# Substitutions in a nanobody against a Helicobacter HP0268 domain-containing protein

The nanobody covers a patch of strands and adjoining loops on an HP0268 domain-containing protein from Helicobacter. This surface mixes aromatic and aliphatic side chains with acidic ones. No experiment stands behind the structures or outcomes described here; all are predictions.

Target sequence: MELKLATMDIGQTPKKITLDGLYEQISSTNKDSIFYYFDRENSHKELQKAKTFLESKGKKVYIDEVHYGLDPKDFIYEFHIVSKID

Starting nanobody: QVQLVESGGGSVQAGGSLRLSCVASGDLSNIYTLGWFRQAPGKEREGVAALFIPIGGMYYADSVKGRFTVSLDNAKNTVYLQMNSLKPEDTALYYCAALARPRGSGPRREYEIYWGQGTQVTVSA

Structure prediction before any mutation:
Amino acid sequence: MELKLATMDIGQTPKKITLDGLYEQISSTNKDSIFYYFDRENSHKELQKAKTFLESKGKKVYIDEVHYGLDPKDFIYEFHIVSKID
Amino acid sequence: QVQLVESGGGSVQAGGSLRLSCVASGDLSNIYTLGWFRQAPGKEREGVAALFIPIGGMYYADSVKGRFTVSLDNAKNTVYLQMNSLKPEDTALYYCAALARPRGSGPRREYEIYWGQGTQVTVSA
Repeated sequence: MELKLATMDIGQTPKKITLDGLYEQISSTNKDSIFYYFDRENSHKELQKAKTFLESKGKKVYIDEVHYGLDPKDFIYEFHIVSKID
Repeated sequence: QVQLVESGGGSVQAGGSLRLSCVASGDLSNIYTLGWFRQAPGKEREGVAALFIPIGGMYYADSVKGRFTVSLDNAKNTVYLQMNSLKPEDTALYYCAALARPRGSGPRREYEIYWGQGTQVTVSA
């Protein structure tokens, strides 16, 4: 399964990342808390699968919408991924 | 508390340029977006350009794409709006805004928005 990373510039094709690739990047950073940003066109079901996958690996994942404008469509998804959940 | 002070507005002929400045002060730790909004008389406030800080994203309204540029000077906590090829339709009161991460938990989490007082831009034909 692939997720679309948030685009920084209008008109760019979103880069994609696999769930395994995402986990590898998170693990390689050696940080207890990390943020990832995903394009608004990712489905809710895809985002939930990603959350479940990361939580099966011992992470805790919080998903929020982060806005860059007043239009309700002007948002991206924020994943806050925490490694030290007791 | 976030305080925003705009400057740089004025009158210009169509085709001209202006650069707006907005100095941000106070507790900026929860600010995700610094941006520019505008309101013409009798119209709703609309987004013009925004900088999404966590990824350095730059977002523009369709009506200003290619003409306006948003930028940030981190050392001065100042966001700029460079406005080129101005049109009479760009005439409006321009506001700087800061969008903050929602406070609290639960289903009614909303971003807070801090507004400046605005600076007038007038573009004559």

Numbering is sequential along each chain and follows no antibody scheme. Every substitution is in the binder, and each variant is built on and compared with the incumbent, the best design so far.

## Y59R

Tyr59, in CDR2, lies against target Tyr68. Y59R is predicted to be binding-neutral, and the starting design stays. Arginine keeps that contact, reaches target Ile10, forms a salt bridge with Asp74 and hydrogen-bonds to the Met8 backbone. Binder Ala50 also meets target Leu70, but binder Met58 loses its backbone bond to Met8, which may offset the gains.

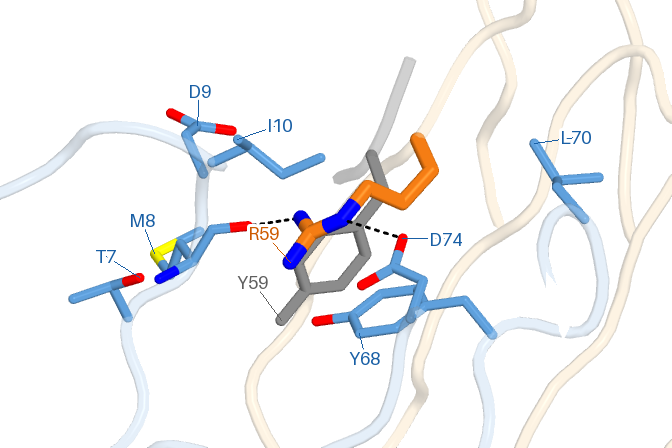
Y59R, with the old side chain gray, the new one orange, and target residues including Met8, Tyr68 and Asp74 blue. Each close-up shows one of several predicted models, with close polar atoms joined by dashes; only those that persist from model to model count as bonds in the text.

## T33M

Thr33, in CDR1, hydrogen-bonds to the backbone of target His67 and touches Tyr68. Applied to the incumbent, T33M disfavors predicted binding. The variant cannot be placed reliably on the target, perhaps because methionine lacks the bonding hydroxyl and needs more room.

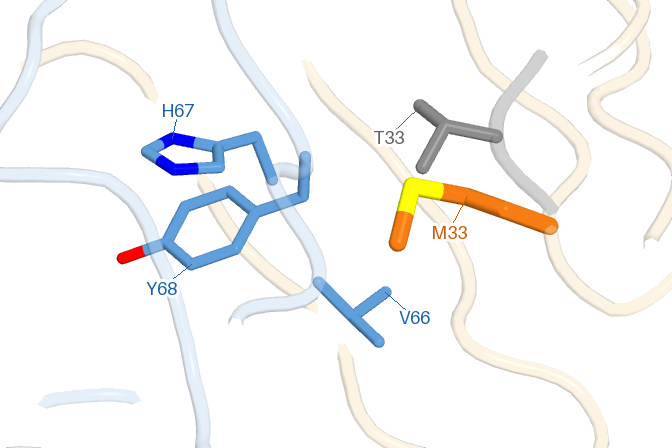
T33M beside target Val66, His67 and Tyr68.

## T33M, Y59R and E112F

This variant pairs the previous substitutions, at positions flanking target Tyr68, with a change at CDR3's Glu112, which has no stable target contact. Together they boost predicted binding, and all three are carried forward.

The pose shifts. Met33 rests on Tyr68, Arg59 again engages Met8, Ile10, Tyr68 and Asp74, and Phe112 finds no steady partner. Binder Tyr32 and Phe37 draw away from target Val66 and Leu70, and binder Tyr111 loses its bond to the target Glu65 backbone. The new pose may suit the combination, but no single substitution can take the credit.

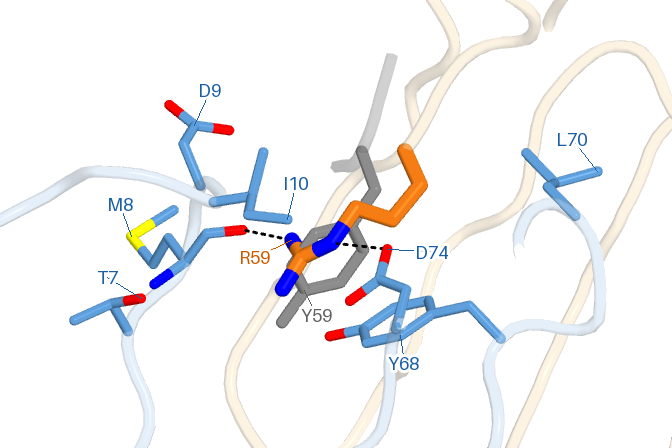
Y59R within the triple substitution, near target Met8, Ile10, Tyr68 and Asp74.

## G106P

Gly106, in CDR3, only grazes target Tyr62. G106P is a predicted gain for binding and joins the incumbent. Proline settles against Tyr62, and the neighboring binder Pro107 gains contact with target His80. The ring probably supplies a surface for the aromatic side chain while stiffening the loop.

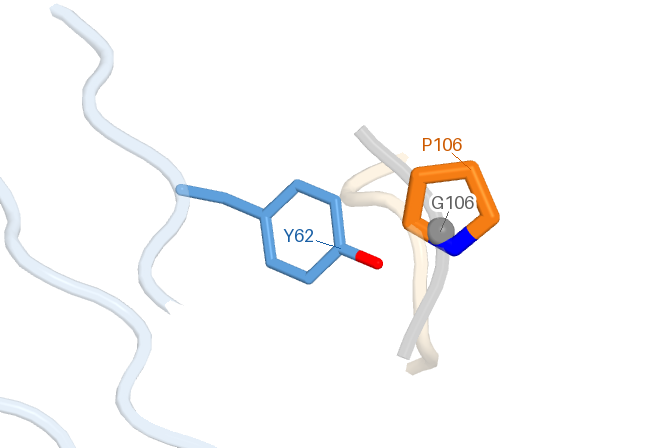
G106P beside target Tyr62.

## P106M

Pro106 now rests on target Tyr62. Applied to the incumbent, P106M is expected to disfavor binding. Methionine scarcely reaches the tyrosine despite its length, suggesting that proline's shape and rigidity matter more than hydrophobic bulk.

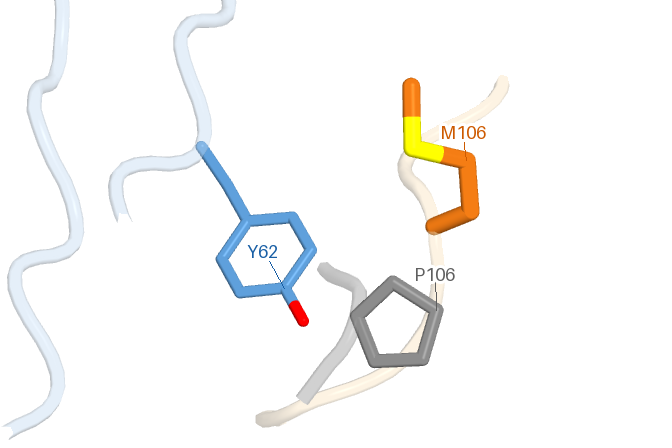
P106M beside target Tyr62.

## M33L

Met33 lies against target Tyr68. What M33L does in the model is reduce binding. Leucine touches the same tyrosine, so the contacts do not explain the loss; its branched shape may fit less well.

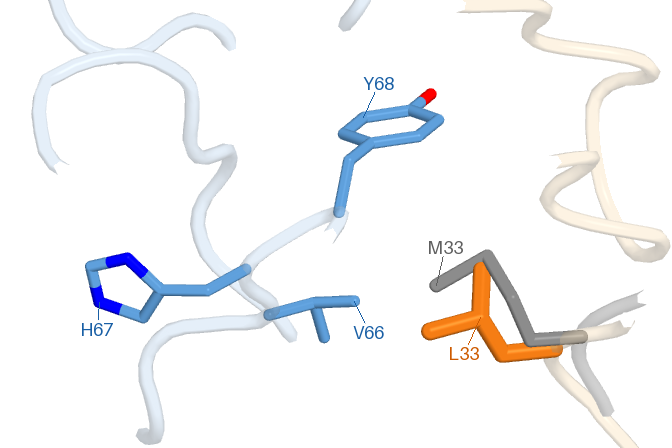
M33L near target Val66, His67 and Tyr68.

## R59Y

Arg59 ties together target Met8, Ile10, Tyr68 and Asp74. Restoring tyrosine with R59Y is a large predicted loss for binding, and no dependable pose emerges. Tyrosine cannot form the Asp74 salt bridge. Since the same exchange was neutral in the starting design, the shifted pose appears to rely on arginine in a way the original did not.

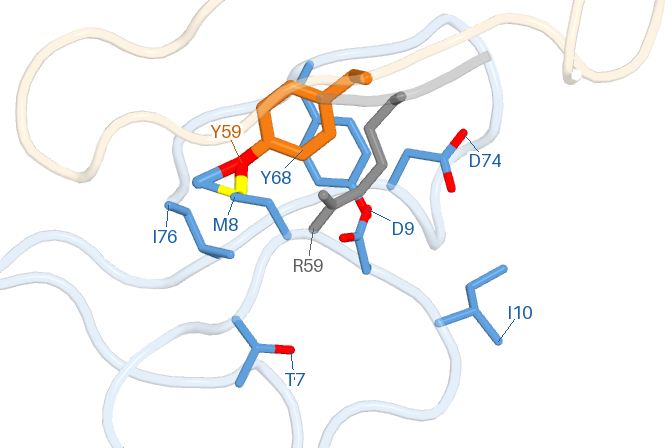
R59Y among target Met8, Ile10, Tyr68, Asp74 and Ile76.

## R101L and P107F

In CDR3, Arg101 forms a salt bridge with target Glu78, and Pro107 contacts target Tyr62 and His80. Applied together, R101L and P107F strongly disfavor predicted binding. The placement becomes uncertain. Either the lost charge pair or the exchange of a compact proline for a bulky aromatic could be responsible.

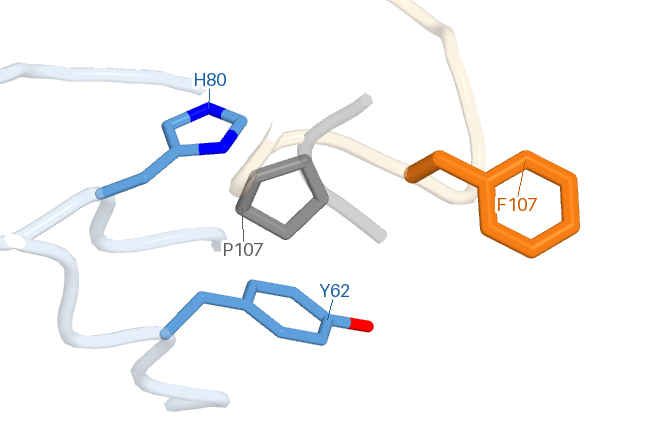
P107F beside target Tyr62 and His80.

## M58T, R59Y and R101T

Met58, in CDR2, bonds backbone to backbone with target Met8, while Arg59 and Arg101 pair with target Asp74 and Glu78. These three substitutions sharply reduce predicted binding, leaving no trustworthy pose. R59Y alone did as much, so the result says little about the other two.

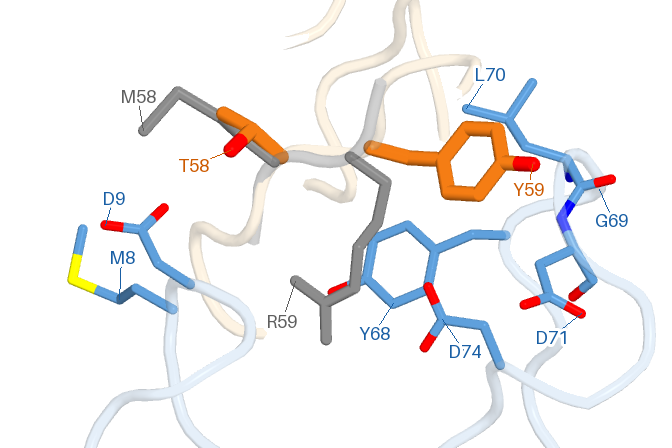
R59Y and M58T laid onto the incumbent's pose, near target Met8, Asp9, Tyr68 and Asp74.

## P107M

Pro107 sits against target Tyr62 and His80. P107M alone is a large loss for modelled binding, again without a reliable pose. Both replacements tried here remove proline's backbone constraint, which may hold CDR3 in shape. The earlier double variant therefore need not owe its loss to R101L.

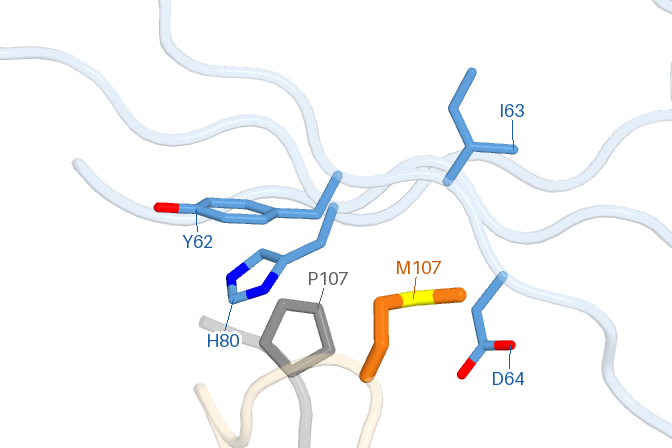
P107M laid onto the incumbent's pose, near target Tyr62, Asp64 and His80.

## L99R

Leu99, in CDR3, touched target His67 at the start but has no steady contact in the incumbent. L99R favors predicted binding and is carried forward. Arginine hydrogen-bonds to the backbone of target His67 and Tyr68. Its long side chain and donor-rich tip probably reach carbonyls that leucine cannot use.

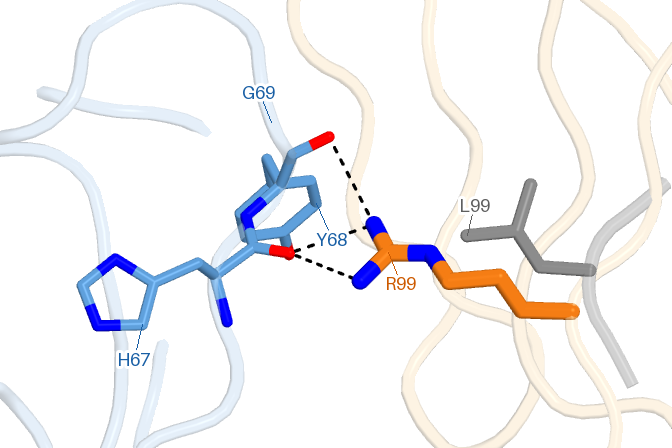
L99R beside target His67, Tyr68 and Gly69.

## M58T

Met58 holds its backbone hydrogen bond with target Met8. M58T leaves predicted binding about as it was and is not kept. Threonine only skims target Met8, Asp9 and Tyr68, and binder Ile55 loses contact with target Tyr37. The incumbent seems to tolerate some loosening here.

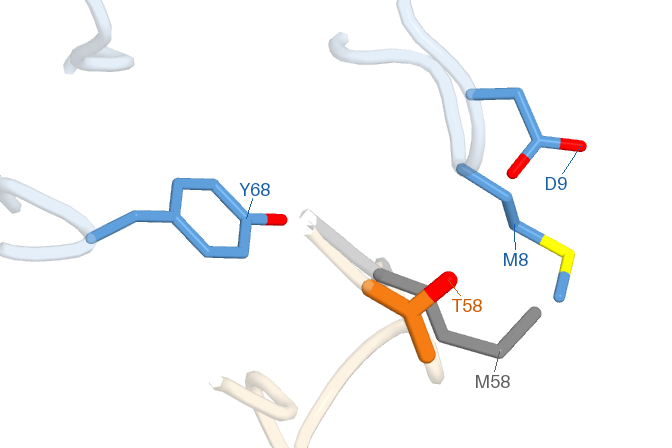
M58T near target Met8, Asp9 and Tyr68.

## R99F

Arg99 bonds to the backbone of target His67 and Tyr68. R99F is a large predicted loss for binding. Phenylalanine makes no lasting contact, and binder Arg109 no longer lies against target Asp64. A bulky ring without hydrogen-bond donors seems ill suited to this stretch of backbone.

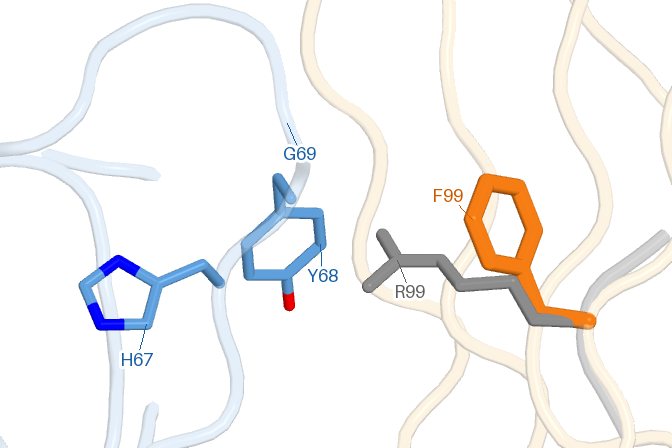
R99F beside target His67, Tyr68 and Gly69.

## R99K

Lysine replaces the same backbone-bonding Arg99 while keeping its charge. Applied to the incumbent, R99K is computed to disfavor binding. Lysine merely brushes target His67. Charge alone appears insufficient without the reach and bonding geometry of arginine's guanidinium group.

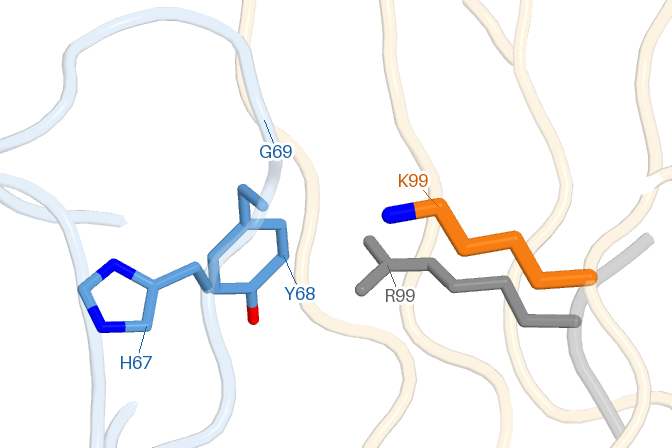
R99K beside target His67, Tyr68 and Gly69.

## R99T

Threonine puts a small polar group in place of Arg99 and its bonds to target His67 and Tyr68. What R99T does is reduce predicted binding. The side chain, probably too short, finds no steady partner. Binder Pro107 and Arg109 also lose their packing against target His80 and Asp64, suggesting that position 99 helps seat the rest of CDR3.

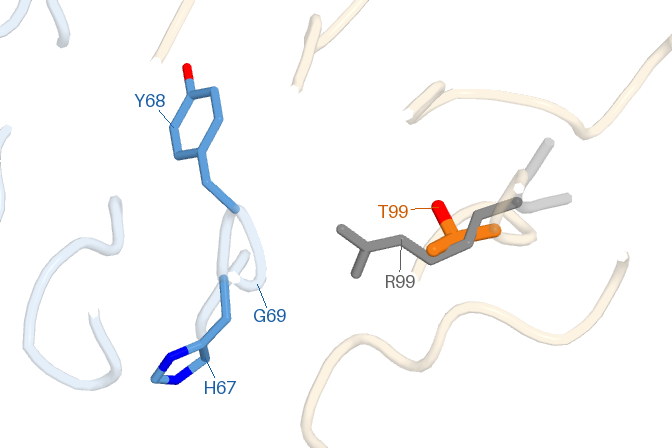
R99T beside target His67, Tyr68 and Gly69.

## M33L with Arg99 present

Met33 still rests on target Tyr68, now in an incumbent carrying Arg99. M33L is a predicted loss for binding. Leucine keeps the tyrosine contact, while Arg99 loses its bond to the Tyr68 backbone. That cannot explain the earlier M33L loss, so a poorer side-chain fit is the likelier common cause.

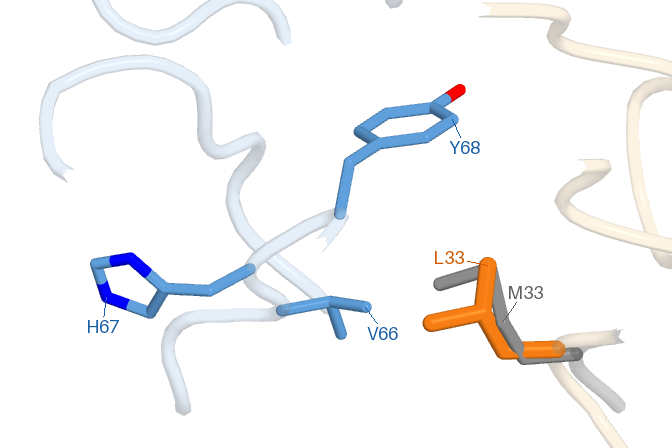
M33L in the Arg99 background, near target Val66, His67 and Tyr68.

## Y32E and R108A

Tyr32, in CDR1, is in marginal contact with target Val66, and Arg108, in CDR3, has no stable partner. Applied together, Y32E and R108A favor predicted binding, and both enter the incumbent. The contacts do not explain this: Glu32 sits near the like-charged target Glu78, Ala108 makes no steady contact, and Arg99 loses its Tyr68 backbone bond. Neither substitution is tested alone.

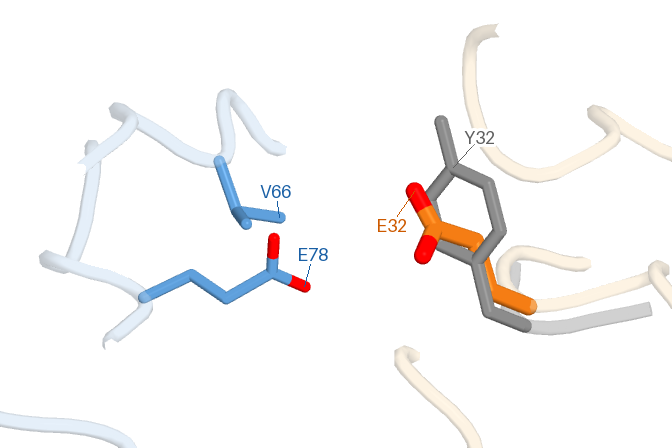
Y32E near target Val66 and Glu78.

## F52M, I55Y and R101N

In CDR2, Phe52 nestles among target Tyr37, Val66, Tyr68 and Ile76, and Ile55 touches target Ala6 and Tyr37. Arg101 lies on target Phe35 and pairs with Glu78. The three substitutions greatly reduce predicted binding, and the complex cannot be modelled with confidence. Disturbed hydrophobic packing and the lost salt bridge are both plausible causes, and this variant cannot separate them.

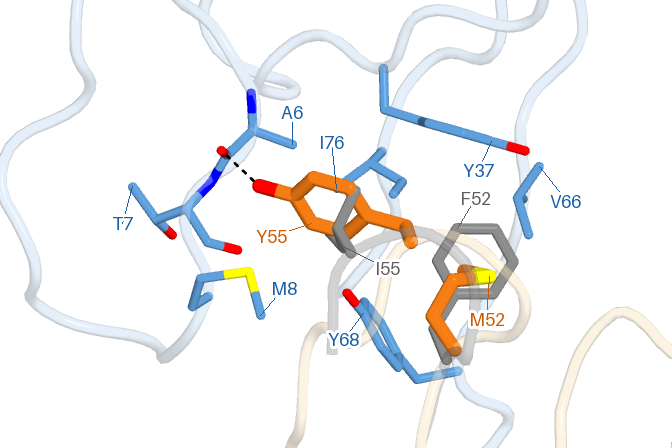
I55Y and F52M among target Ala6, Tyr37, Val66, Tyr68 and Ile76.

## G57A

Gly57, in CDR2, lightly touches target Met8 and Tyr68. G57A is a predicted loss for binding, so glycine stays. Alanine makes fuller contact with both residues, but its methyl group may crowd the site or restrict a backbone shape that glycine allows.

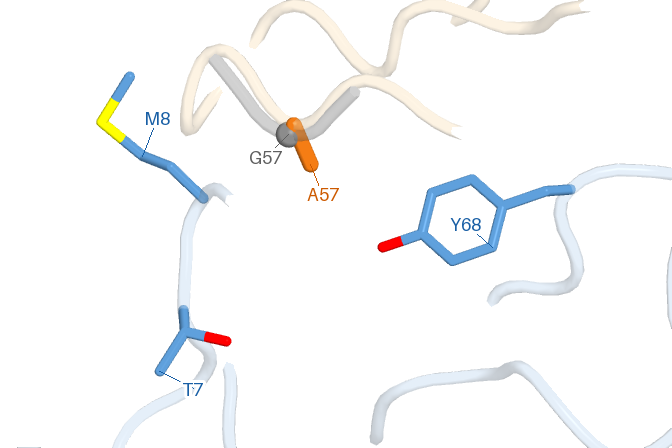
G57A near target Thr7, Met8 and Tyr68.

## The final design

The best design overall carries Y32E, T33M, Y59R, L99R, G106P, R108A and E112F. Its predicted binding is far better than the starting nanobody's, and its interface is modelled with confidence.

Final nanobody: QVQLVESGGGSVQAGGSLRLSCVASGDLSNIEMLGWFRQAPGKEREGVAALFIPIGGMRYADSVKGRFTVSLDNAKNTVYLQMNSLKPEDTALYYCAARARPRGSPPAREYFIYWGQGTQVTVSA

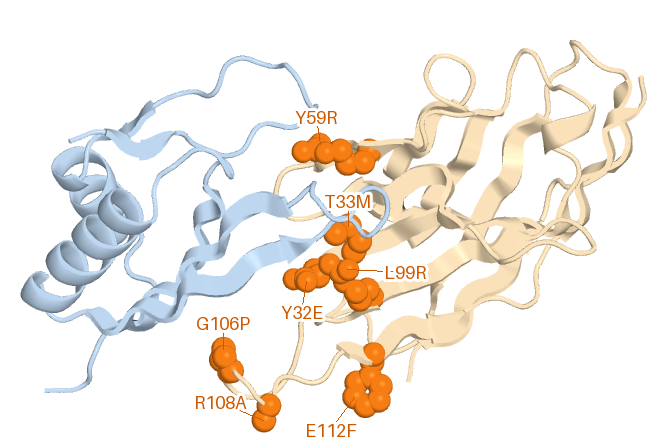
The whole final complex, with the target pale blue, the binder pale orange, and side chains that differ from the start as orange spheres.

## What this target wants from a binder

The predictions favor a hydrophobic center with arginines around it. Binder Phe52, Pro54 and Ile55 cover target Tyr37 and its neighbors, though none is tested alone. In the shifted pose, methionine at binder position 33 suits target Tyr68 better than leucine.

Arginine has the clearest support at position 59, where it joins target Asp74 to the Met8 backbone, and at position 99, where it bonds to the target His67 backbone. Binder Arg101 and Arg109 pair with target Glu78 and Asp64, but their individual worth is untested.

The predictions also favor prolines at binder positions 106 and 107, possibly for loop shape, since their contacts with target Tyr62 and His80 are not among the final interface's main ones. They weigh against longer side chains at those positions, alanine in place of Gly57, a return to Tyr59, and lysine, threonine or phenylalanine at 99. Added contacts do not guarantee better predicted binding, and substitutions that are neutral or unfavorable alone can belong to a favorable combination.